The starting design was a 68-residue minibinder, two helices joined by a long loop, modelled against a tetratricopeptide repeat protein from Pseudomonadota. All structures and binding effects described here were predicted by computation rather than measured in a laboratory.

Target sequence: MKYQKPQTNFKSLLYRSGLLLALLLPNLAAADFSAGLAAYQRQDYAAALQEWQPLAEQGDAAAQFNLGIMYATAQGVPKNDREAVKWFGLVAEQGHAVAQYNLSAMYANGQGVAQDYQKALKWVRLAAEQGYAQAQYNLGAMYIEGEGVPIDFQAAAKWFRLAADQGHVDAQYFLGAMYLEGLGVEKDDQEGVKWFRLAAEQGDVRAKLMLYKLGQDMR

Starting design: MTKKEDKKRKALAKMIRPPEIVLEPVNNGDLDEDDDDDDDDDDEDDEELLELAQRYMRSVEAIDALED

Here is the predicted structure of the unmutated complex.
């Protein structure tokens, strides 16, 4: 008694075809963002670069941002601020506030690009309007110094207040000082002390000194 | 802007440091979150920070003395 089972297994053919393709293709491991981060955290910057470079070239914003850091700090590559500006710029164009802030800081300092307060203003305003507290503080500081904008104490206090409400310690200190002096706000020593106390609670030594001096004057 | 206001502005501006870029790597997806905490500045040298605050206080006191 002889019978024959069909042996044409479609799954077997696909498996064998897949195996042959794997044998014929170079063993290229797919880039992996998480592998790059793990390598970075153990300070294996060559491995981090290997994982993040192809992702960054494909437009992955987190990989692009982290490459920007590596170039700015010479991690796995020679320091290259121009390259850092390129990567932060790509992430900033995608609307990410931290990269917009970094790009603004680089323009303000002439780091990797020629110093340009107008471009610094453009990028920091975009980040500040997204609610990024560090950018709100820096935009306030630009209004105090007249960098890229005319000096405007009211605008400075407004941006410092937004950052201070988020707990930004420098913004709390400077807003407190502005209330003490009546710069951009009506002078209000009690409001100034309120902001200094919030900054001091975060360990700000400048605010602690101001509270000590103000208490000493009341004696 | 008045001369007195400009002097107070300049005293305050001496306390403003150049902006520093964020150097902490992000995880995938972290770029969409608000990063509201810049703790690196909290670890500044207390002696240097005290000197800056004392300089600011002297500048403000000198300006207020001119008002009198």
């Amino acid at each position: 008694m002889k019978y024959q089972k069909p042996q044409t297994n479609f799954k077997s053919l696909l498996y064998r075809s897949g195996l042959l393709l794997a044998l014929l293709l170079p063993n290229l491991a797919a880039a992996d963002f998480s592998a790059g981060l793990a390598a970075y955290q153990r300070q294996d910057y060559a491995a981090a670069l290997q994982e993040w470079q192809p992702l960054a070239e494909q437009g992955d914003a987190a990989a692009q941002f982290n490459l920007g850091i590596m170039y700015a700090t010479a991690q796995g590559v020679p320091k290259n601020d121009r390259e850092a500006v390129k990567w932060f710029g790509l992430v900033a164009e995608q609307g990410h506030a931290v990269a917009q802030y970094n790009l603004s800081a680089m323009y303000a300092n002439g780091q990797g690009v020629a110093q340009d307060y107008q471009k610094a203003l453009k990028w920091v305003r975009l980040a500040a309007e997204q609610g990024y507290a560090q950018a709100q503080y820096n935009l306030g500081a630009m209004y105090i110094e007249g960098e890229g904008v005319p000096i405007d104490f009211q605008a400075a206090a407004k941006w410092f207040r937004l950052a201070a409400d988020q707990g930004h310690v420098d913004a709390q200190y400077f807003l407190g000082a502005m209330y003490l002096e009546g710069l951009g706000v009506e002078k209000d020593d009690q409001e100034g002390v309120k902001w200094f106390r919030l900054a001091a609670e975060q360990g700000d030594v400048r605010a602690k000194l101001m509270l000590y001096k103000l208490g000493q004057d009341m004696r | 802007m008045t001369k007195k206001e400009d002097k107070k502005r300049k005293a305050l501006a001496k306390m403003i440091r150049p902006p520093e870029i964020v150097l902490e790597p992000v995880n995938n997806g972290d770029l969409d979150e608000d990063d509201d905490d810049d703790d690196d500045d909290d670890d500044e040298d207390d002696e240097e920070l005290l000197e800056l605050a004392q300089r600011y206080m002297r500048s403000v006191e000198a300006i207020d003395a001119l008002e009198d």

The binder's first helix lay against the target's I144, F153 and F174. Its loop stretched across the repeats, making backbone hydrogen bonds to the target's N109, Y101, N102 and N66 before turning into an acidic run. Its second helix covered the target's V205, R206, L209 and M210 and ended near E181. This design served as the first running best.

## Candidate 1: I16W, E24K

With I16W and E24K, the binder was predicted to bind the target less readily, and both swaps were dropped. In the binder's loop, I16 had nestled among the target's A141, I144, E145 and F174, whereas tryptophan kept only A141, suggesting that its broad ring fitted poorly. Position 24 grazed the target's F65 and I69 with either charge, making it the less likely cause.

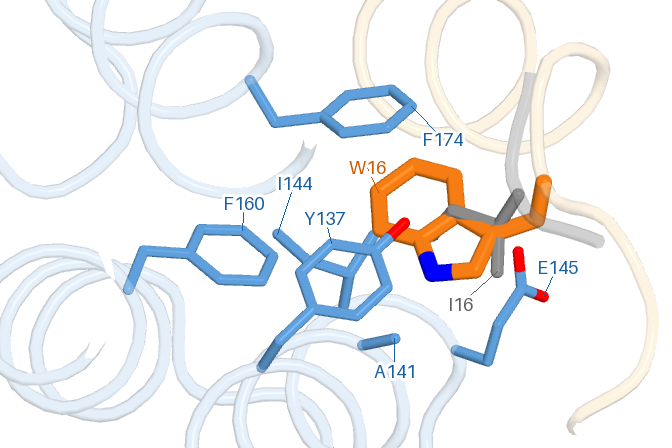
The I16W swap near the target's A141, I144, E145 and F174, with the old side chain gray, the new one orange and target residues blue. In every panel, a dashed line is a polar contact in that particular model; the description keeps to bonds found in a majority of the models.

## Candidate 2: L12R, A13M, I21Q

The predicted affinity conferred by L12R, A13M and I21Q trailed far behind that of the running best, and no reliable bound arrangement emerged. The binder's first-helix L12 had rested on the target's F174, A13 had brushed I144 and E145, and loop residue I21 had met N102 and M106. Replacing two hydrophobic side chains with charged or polar ones was plausibly costly, though no single swap could be blamed.

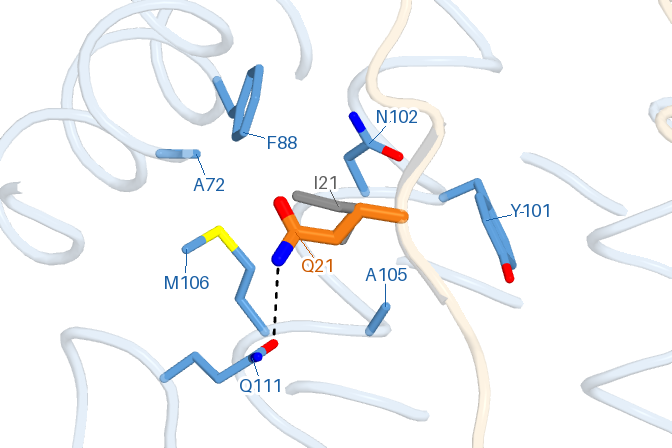
The I21Q swap beside the target's N102, A105 and M106.

## Candidate 3: I16L, V22I, L49D

I16L, V22I and L49D left the design about equally good in predicted binding, so the running best stayed. Leucine at binder position 16 retained all the partners of isoleucine, as tryptophan had not. The binder's I22 likewise kept the target's V98 and Y101 and the backbone hydrogen bond to N102. In the second helix, D49 still leaned on the target's R206 but approached the like charge of D204.

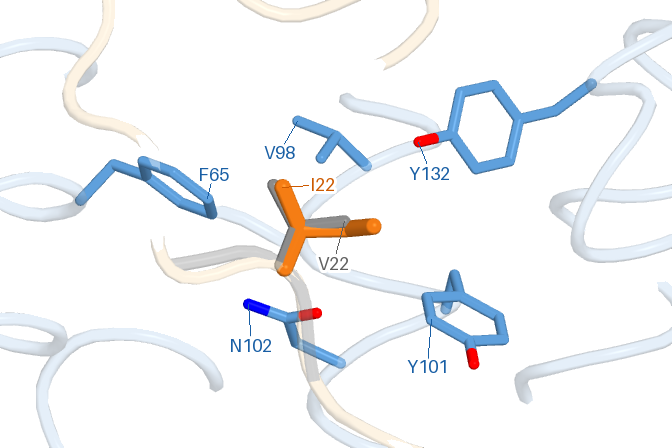
The V22I swap near the target's V98, Y101 and N102.

## Candidate 4: I21H, D34L, L50N

The I21H, D34L and L50N variant was predicted to bind far less tightly than the running best, and could not be placed on the target with confidence. The binder's D34 had only skimmed the target's Q130 and G131, while L50 had covered V205 and L209. Both candidates that put a polar residue in place of binder I21 had now lost their placement, which cast suspicion on that position without isolating it.

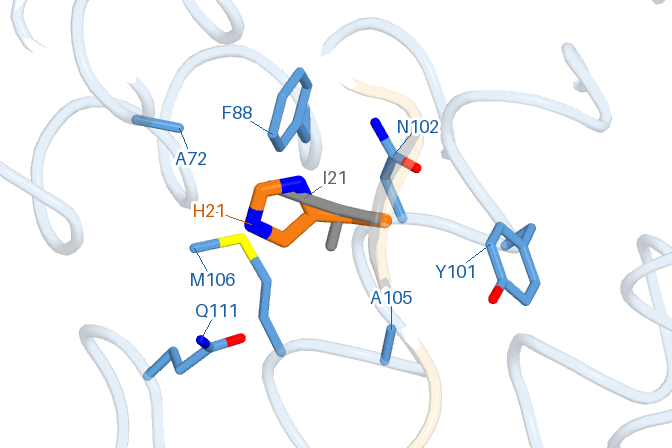
The I21H swap among the target's Y101, N102 and M106.

## Candidate 5: M15L, D36L, L49Q

Given M15L, D36L and L49Q, the binder was expected to bind much as before, and none was kept. In the first helix, the shorter L15 held the target's Y173 and F174 but no longer reached R206. The binder's Q49 added a hydrogen bond to that arginine, and loop residue L36 found the target's V98. Meanwhile binder L50 slipped off V205, so gains and losses may have cancelled.

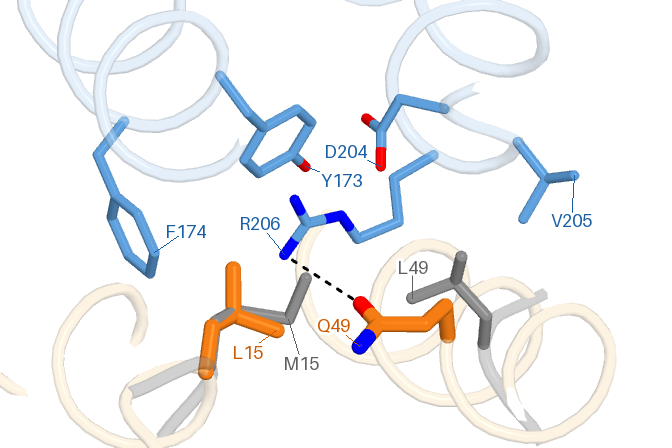
The M15L and L49Q swaps near the target's Y173, F174 and R206.

## Candidate 6: N28L, L31F

The computed affinity with N28L and L31F roughly equalled that of the running best, which stood. Binder loop position 28 touched the target's F33 whether polar or hydrophobic. At position 31, phenylalanine gave up leucine's contacts with the target's A61, A62 and F65, kept H96 and gained V98. The larger side chain seemed to shift its footing without improving it.

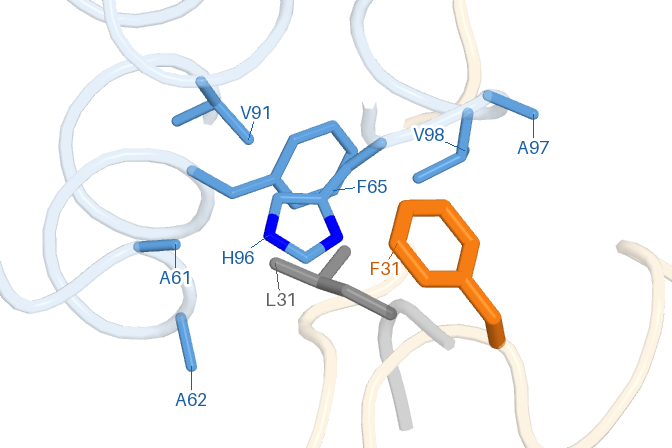
The L31F swap near the target's F65, H96 and V98.

## Candidate 7: L31F, D34L, A53I

L31F, D34L and A53I left predicted binding essentially level and were not adopted. This time the binder's F31 kept leucine's partners and added the target's V91 and V98, while L34 made no lasting contact. In the second helix, I53 traded alanine's contact with the target's R206 for V205 and L209. Losses elsewhere, including the hydrogen bond from binder R9 to the target's I144 backbone, may have offset the added hydrophobic contact.

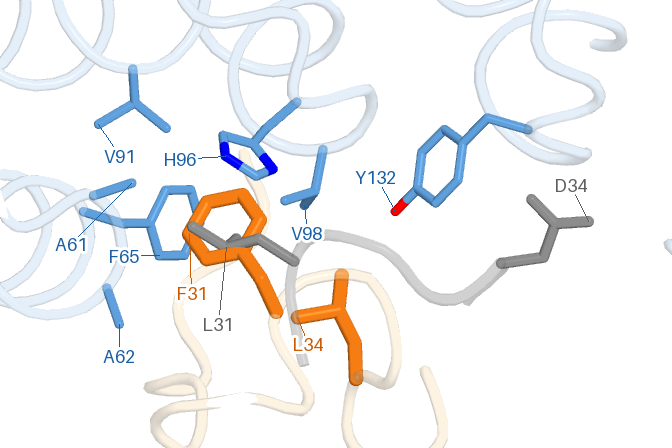
The L31F and D34L swaps, with the target's F65, V91, H96, V98 and Y132.

## Candidate 8: R9Q, L50F

The R9Q and L50F variant bound about as tightly as the running best in the prediction, and was set aside. In the first helix, glutamine preserved arginine's hydrogen bond to the target's I144 backbone and its contacts with I151 and F153, so a positive charge appeared dispensable. The binder's F50 lost hold of the target's V205 and L209, suggesting that leucine's contacts there were not essential.

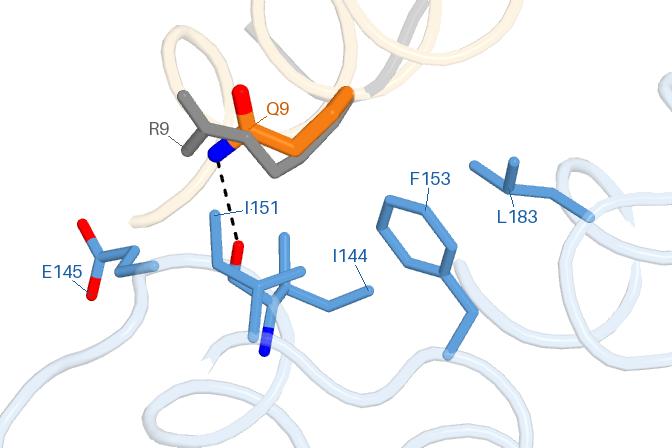
The R9Q swap beside the target's I144, I151 and F153.

## Candidate 9: V60I, D64N

With V60I and D64N, the binder was predicted to bind more readily, and this candidate became the running best. Both positions lay late in the second helix, facing the target's E181. The binder's D64 had held a negative charge close to that glutamate, whereas the neutral amide of asparagine donated a hydrogen bond to it. Turning repulsion into attraction was the likeliest explanation, although I60, resting against E181 as valine had, could have contributed.

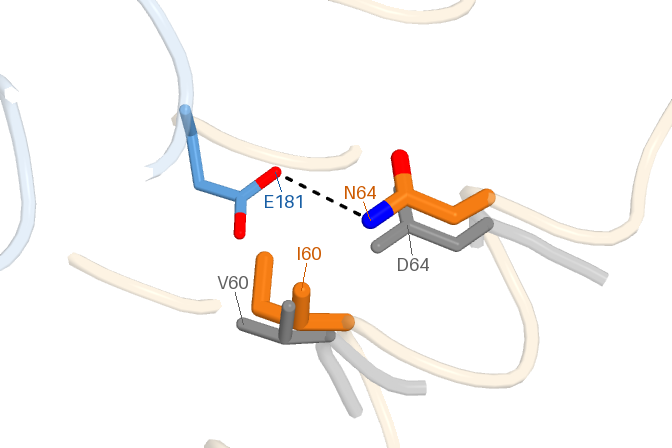
The V60I and D64N swaps beside the target's E181.

## Candidate 10: D32E, D40N

The affinity predicted for D32E and D40N approximately matched that of the new running best, and neither was retained. The binder's loop residue D32 had hydrogen-bonded to the target's H96, but the longer glutamate merely brushed H96 and Q130. At binder position 40, early in the second helix, a faint contact with the target's V169 disappeared. Neither interaction seemed to contribute much.

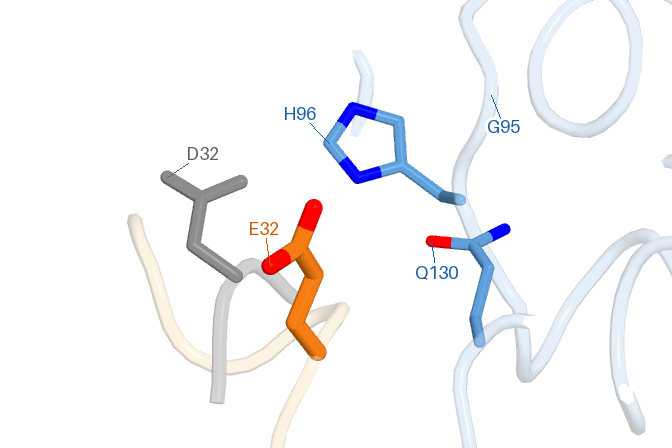
The D32E swap near the target's H96 and Q130.

## Candidate 11: E5G, L31F

E5G and L31F left the design a weaker binder in the prediction, and both were discarded. Binder position 5 only grazed the target's F153 and L183 before and after. The binder's F31 gained the target's V98, but hydrogen bonds to H96 from its backbone and from neighbouring D32 vanished. Since earlier candidates had tolerated L31F, glycine may have loosened the first helix, something the contacts alone could not show.

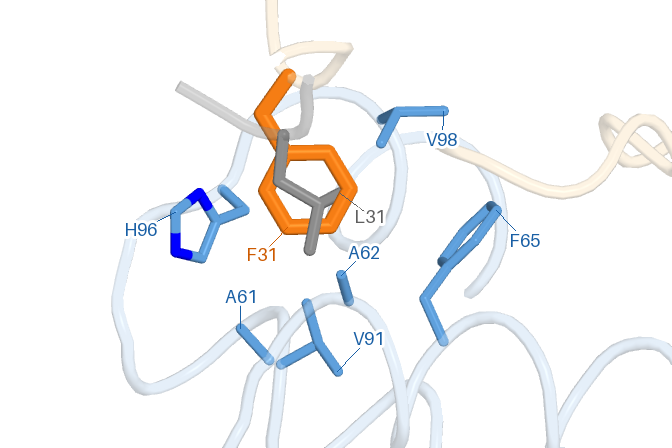
The L31F swap among the target's A62, F65, H96 and V98.

## Candidate 12: N28P, D40V, E61D

The N28P, D40V and E61D variant was computed to bind about as tightly as the running best, which remained in place. Proline in the binder's loop kept the target's F33 and added A62, while adjacent N27 lost the target's L37. Second-helix positions 40 and 61 had little or no hold on the target with either residue, consistent with the unchanged outcome.

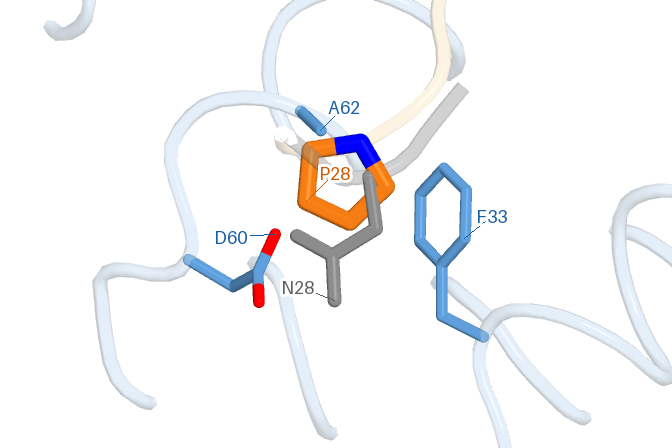
The N28P swap near the target's F33 and A62.

## Candidate 13: R9S, L31F, D39G

Carrying R9S, L31F and D39G, the binder was predicted to bind much as before, and the swaps went no further. The short serine at binder position 9 kept the target's F153 but lost I151 and I144, including the hydrogen bond, which evidently could be spared. The binder's F31 again reached the target's V98, this time giving up A62 and its backbone hydrogen bond to H96. Binder position 39 stayed clear of the target.

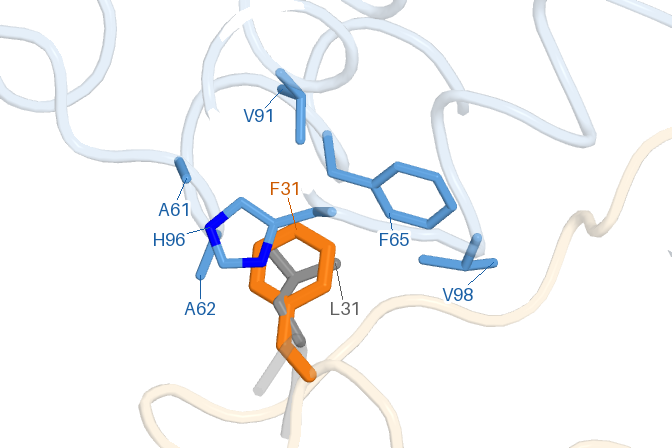
The L31F swap beside the target's F65, V91, H96 and V98.

## Candidate 14: D38L, L49K, M57I

The predicted affinity conferred by D38L, L49K and M57I exceeded that of the running best, and all three were carried forward. The contacts offered no clear reason. The binder's L38, at the end of the loop, had no steady partner, and I57 met the target's L209, M210 and K213 just as methionine had. Its K49 still lay against the target's R206, now with like charges adjacent. A less negative binder or a less flexible side chain at 57 might have helped.

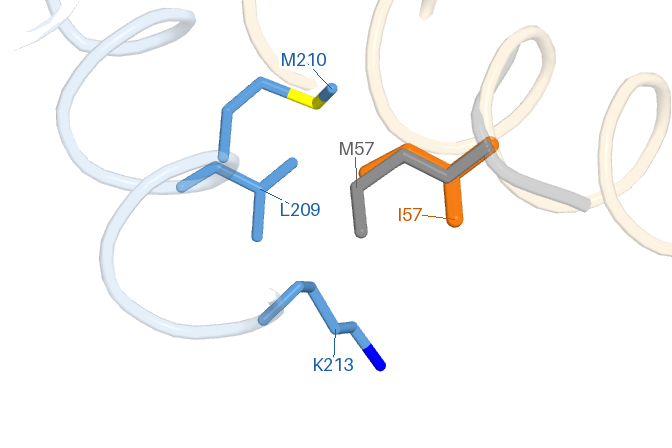
The M57I swap against the target's L209, M210 and K213.

## Candidate 15: M15Q, D40V, Q54A

M15Q, D40V and Q54A left predicted binding weaker, so the running best was unchanged. The binder's Q15 stayed against the target's Y173 and F174 and even hydrogen-bonded to Y173, but an amide may have suited that aromatic surface less well than methionine or leucine. Binder position 40 remained unengaged, and 54 still skimmed the target's L209. The hydrogen bond from binder N64 to the target's E181 also disappeared, offering another possible cause.

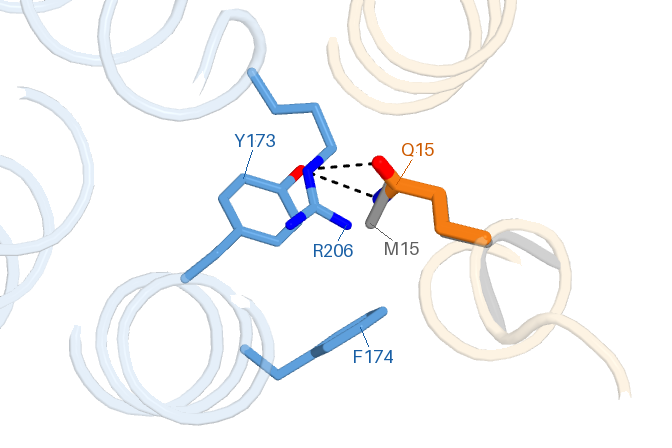
The M15Q swap near the target's Y173, F174 and R206.

## Candidate 16: D32H, A53E, N64A

The D32H, A53E and N64A variant was predicted to bind less tightly than the running best and was dropped. Alanine at binder position 64 could not hydrogen-bond to the target's E181, and E53 lost alanine's contact with the target's R206 without forming a salt bridge. Binder position 32 had no steady partner either way. The two second-helix swaps were thus the likelier causes, though their effects could not be separated.

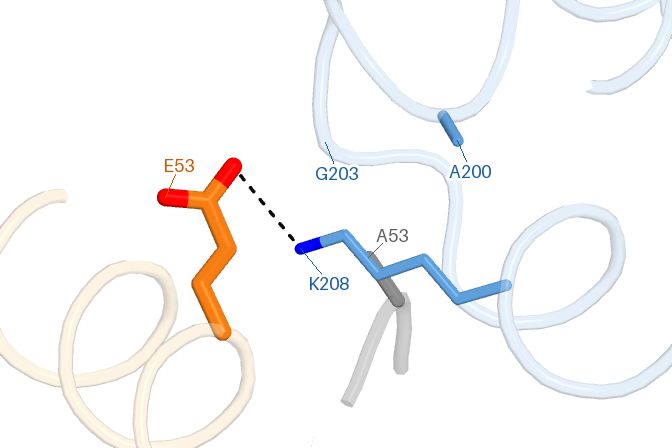
The A53E swap near the target's A200, G203 and K208, with the old binder laid onto the new pose.

## The final design and its target

The overall best was candidate 14, which combined D38L, L49K and M57I with V60I and D64N. It was predicted to bind better than the start, with a confidently modelled interface.

Final design: MTKKEDKKRKALAKMIRPPEIVLEPVNNGDLDEDDDDLDDDDDEDDEEKLELAQRYIRSIEAINALED

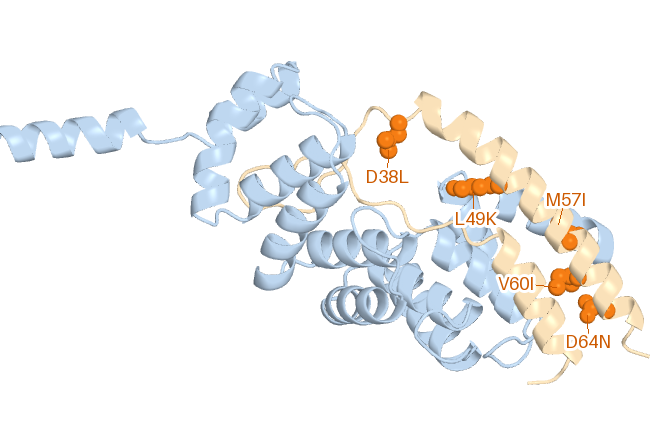
The final complex, with the target pale blue, the binder pale orange and side chains that differ from the start as orange spheres.

The predictions favored an extended binder loop whose backbone at 19, 20, 22 and 26 hydrogen-bonded to the target's N109, Y101, N102 and N66. They favored aliphatic side chains nearby: leucine at binder position 12 and methionine or leucine at 15 against the target's F174, isoleucine or leucine at 16 beside I144, isoleucine at 21 by N102, and valine or isoleucine at 22 against V98 and Y101. In the second helix, they favored isoleucine at 57 against the target's L209 and M210, and isoleucine at 60 with a neutral hydrogen-bond donor at 64 facing E181. Binder positions 9, 28 and 49 accepted varied chemistry.

Because swaps always came in groups, the cautions were inferences. The predictions argued against tryptophan at binder position 16, polar or charged residues at 12, 15 and 21, glycine at 5, glutamate at 53, and an acid or alanine at 64.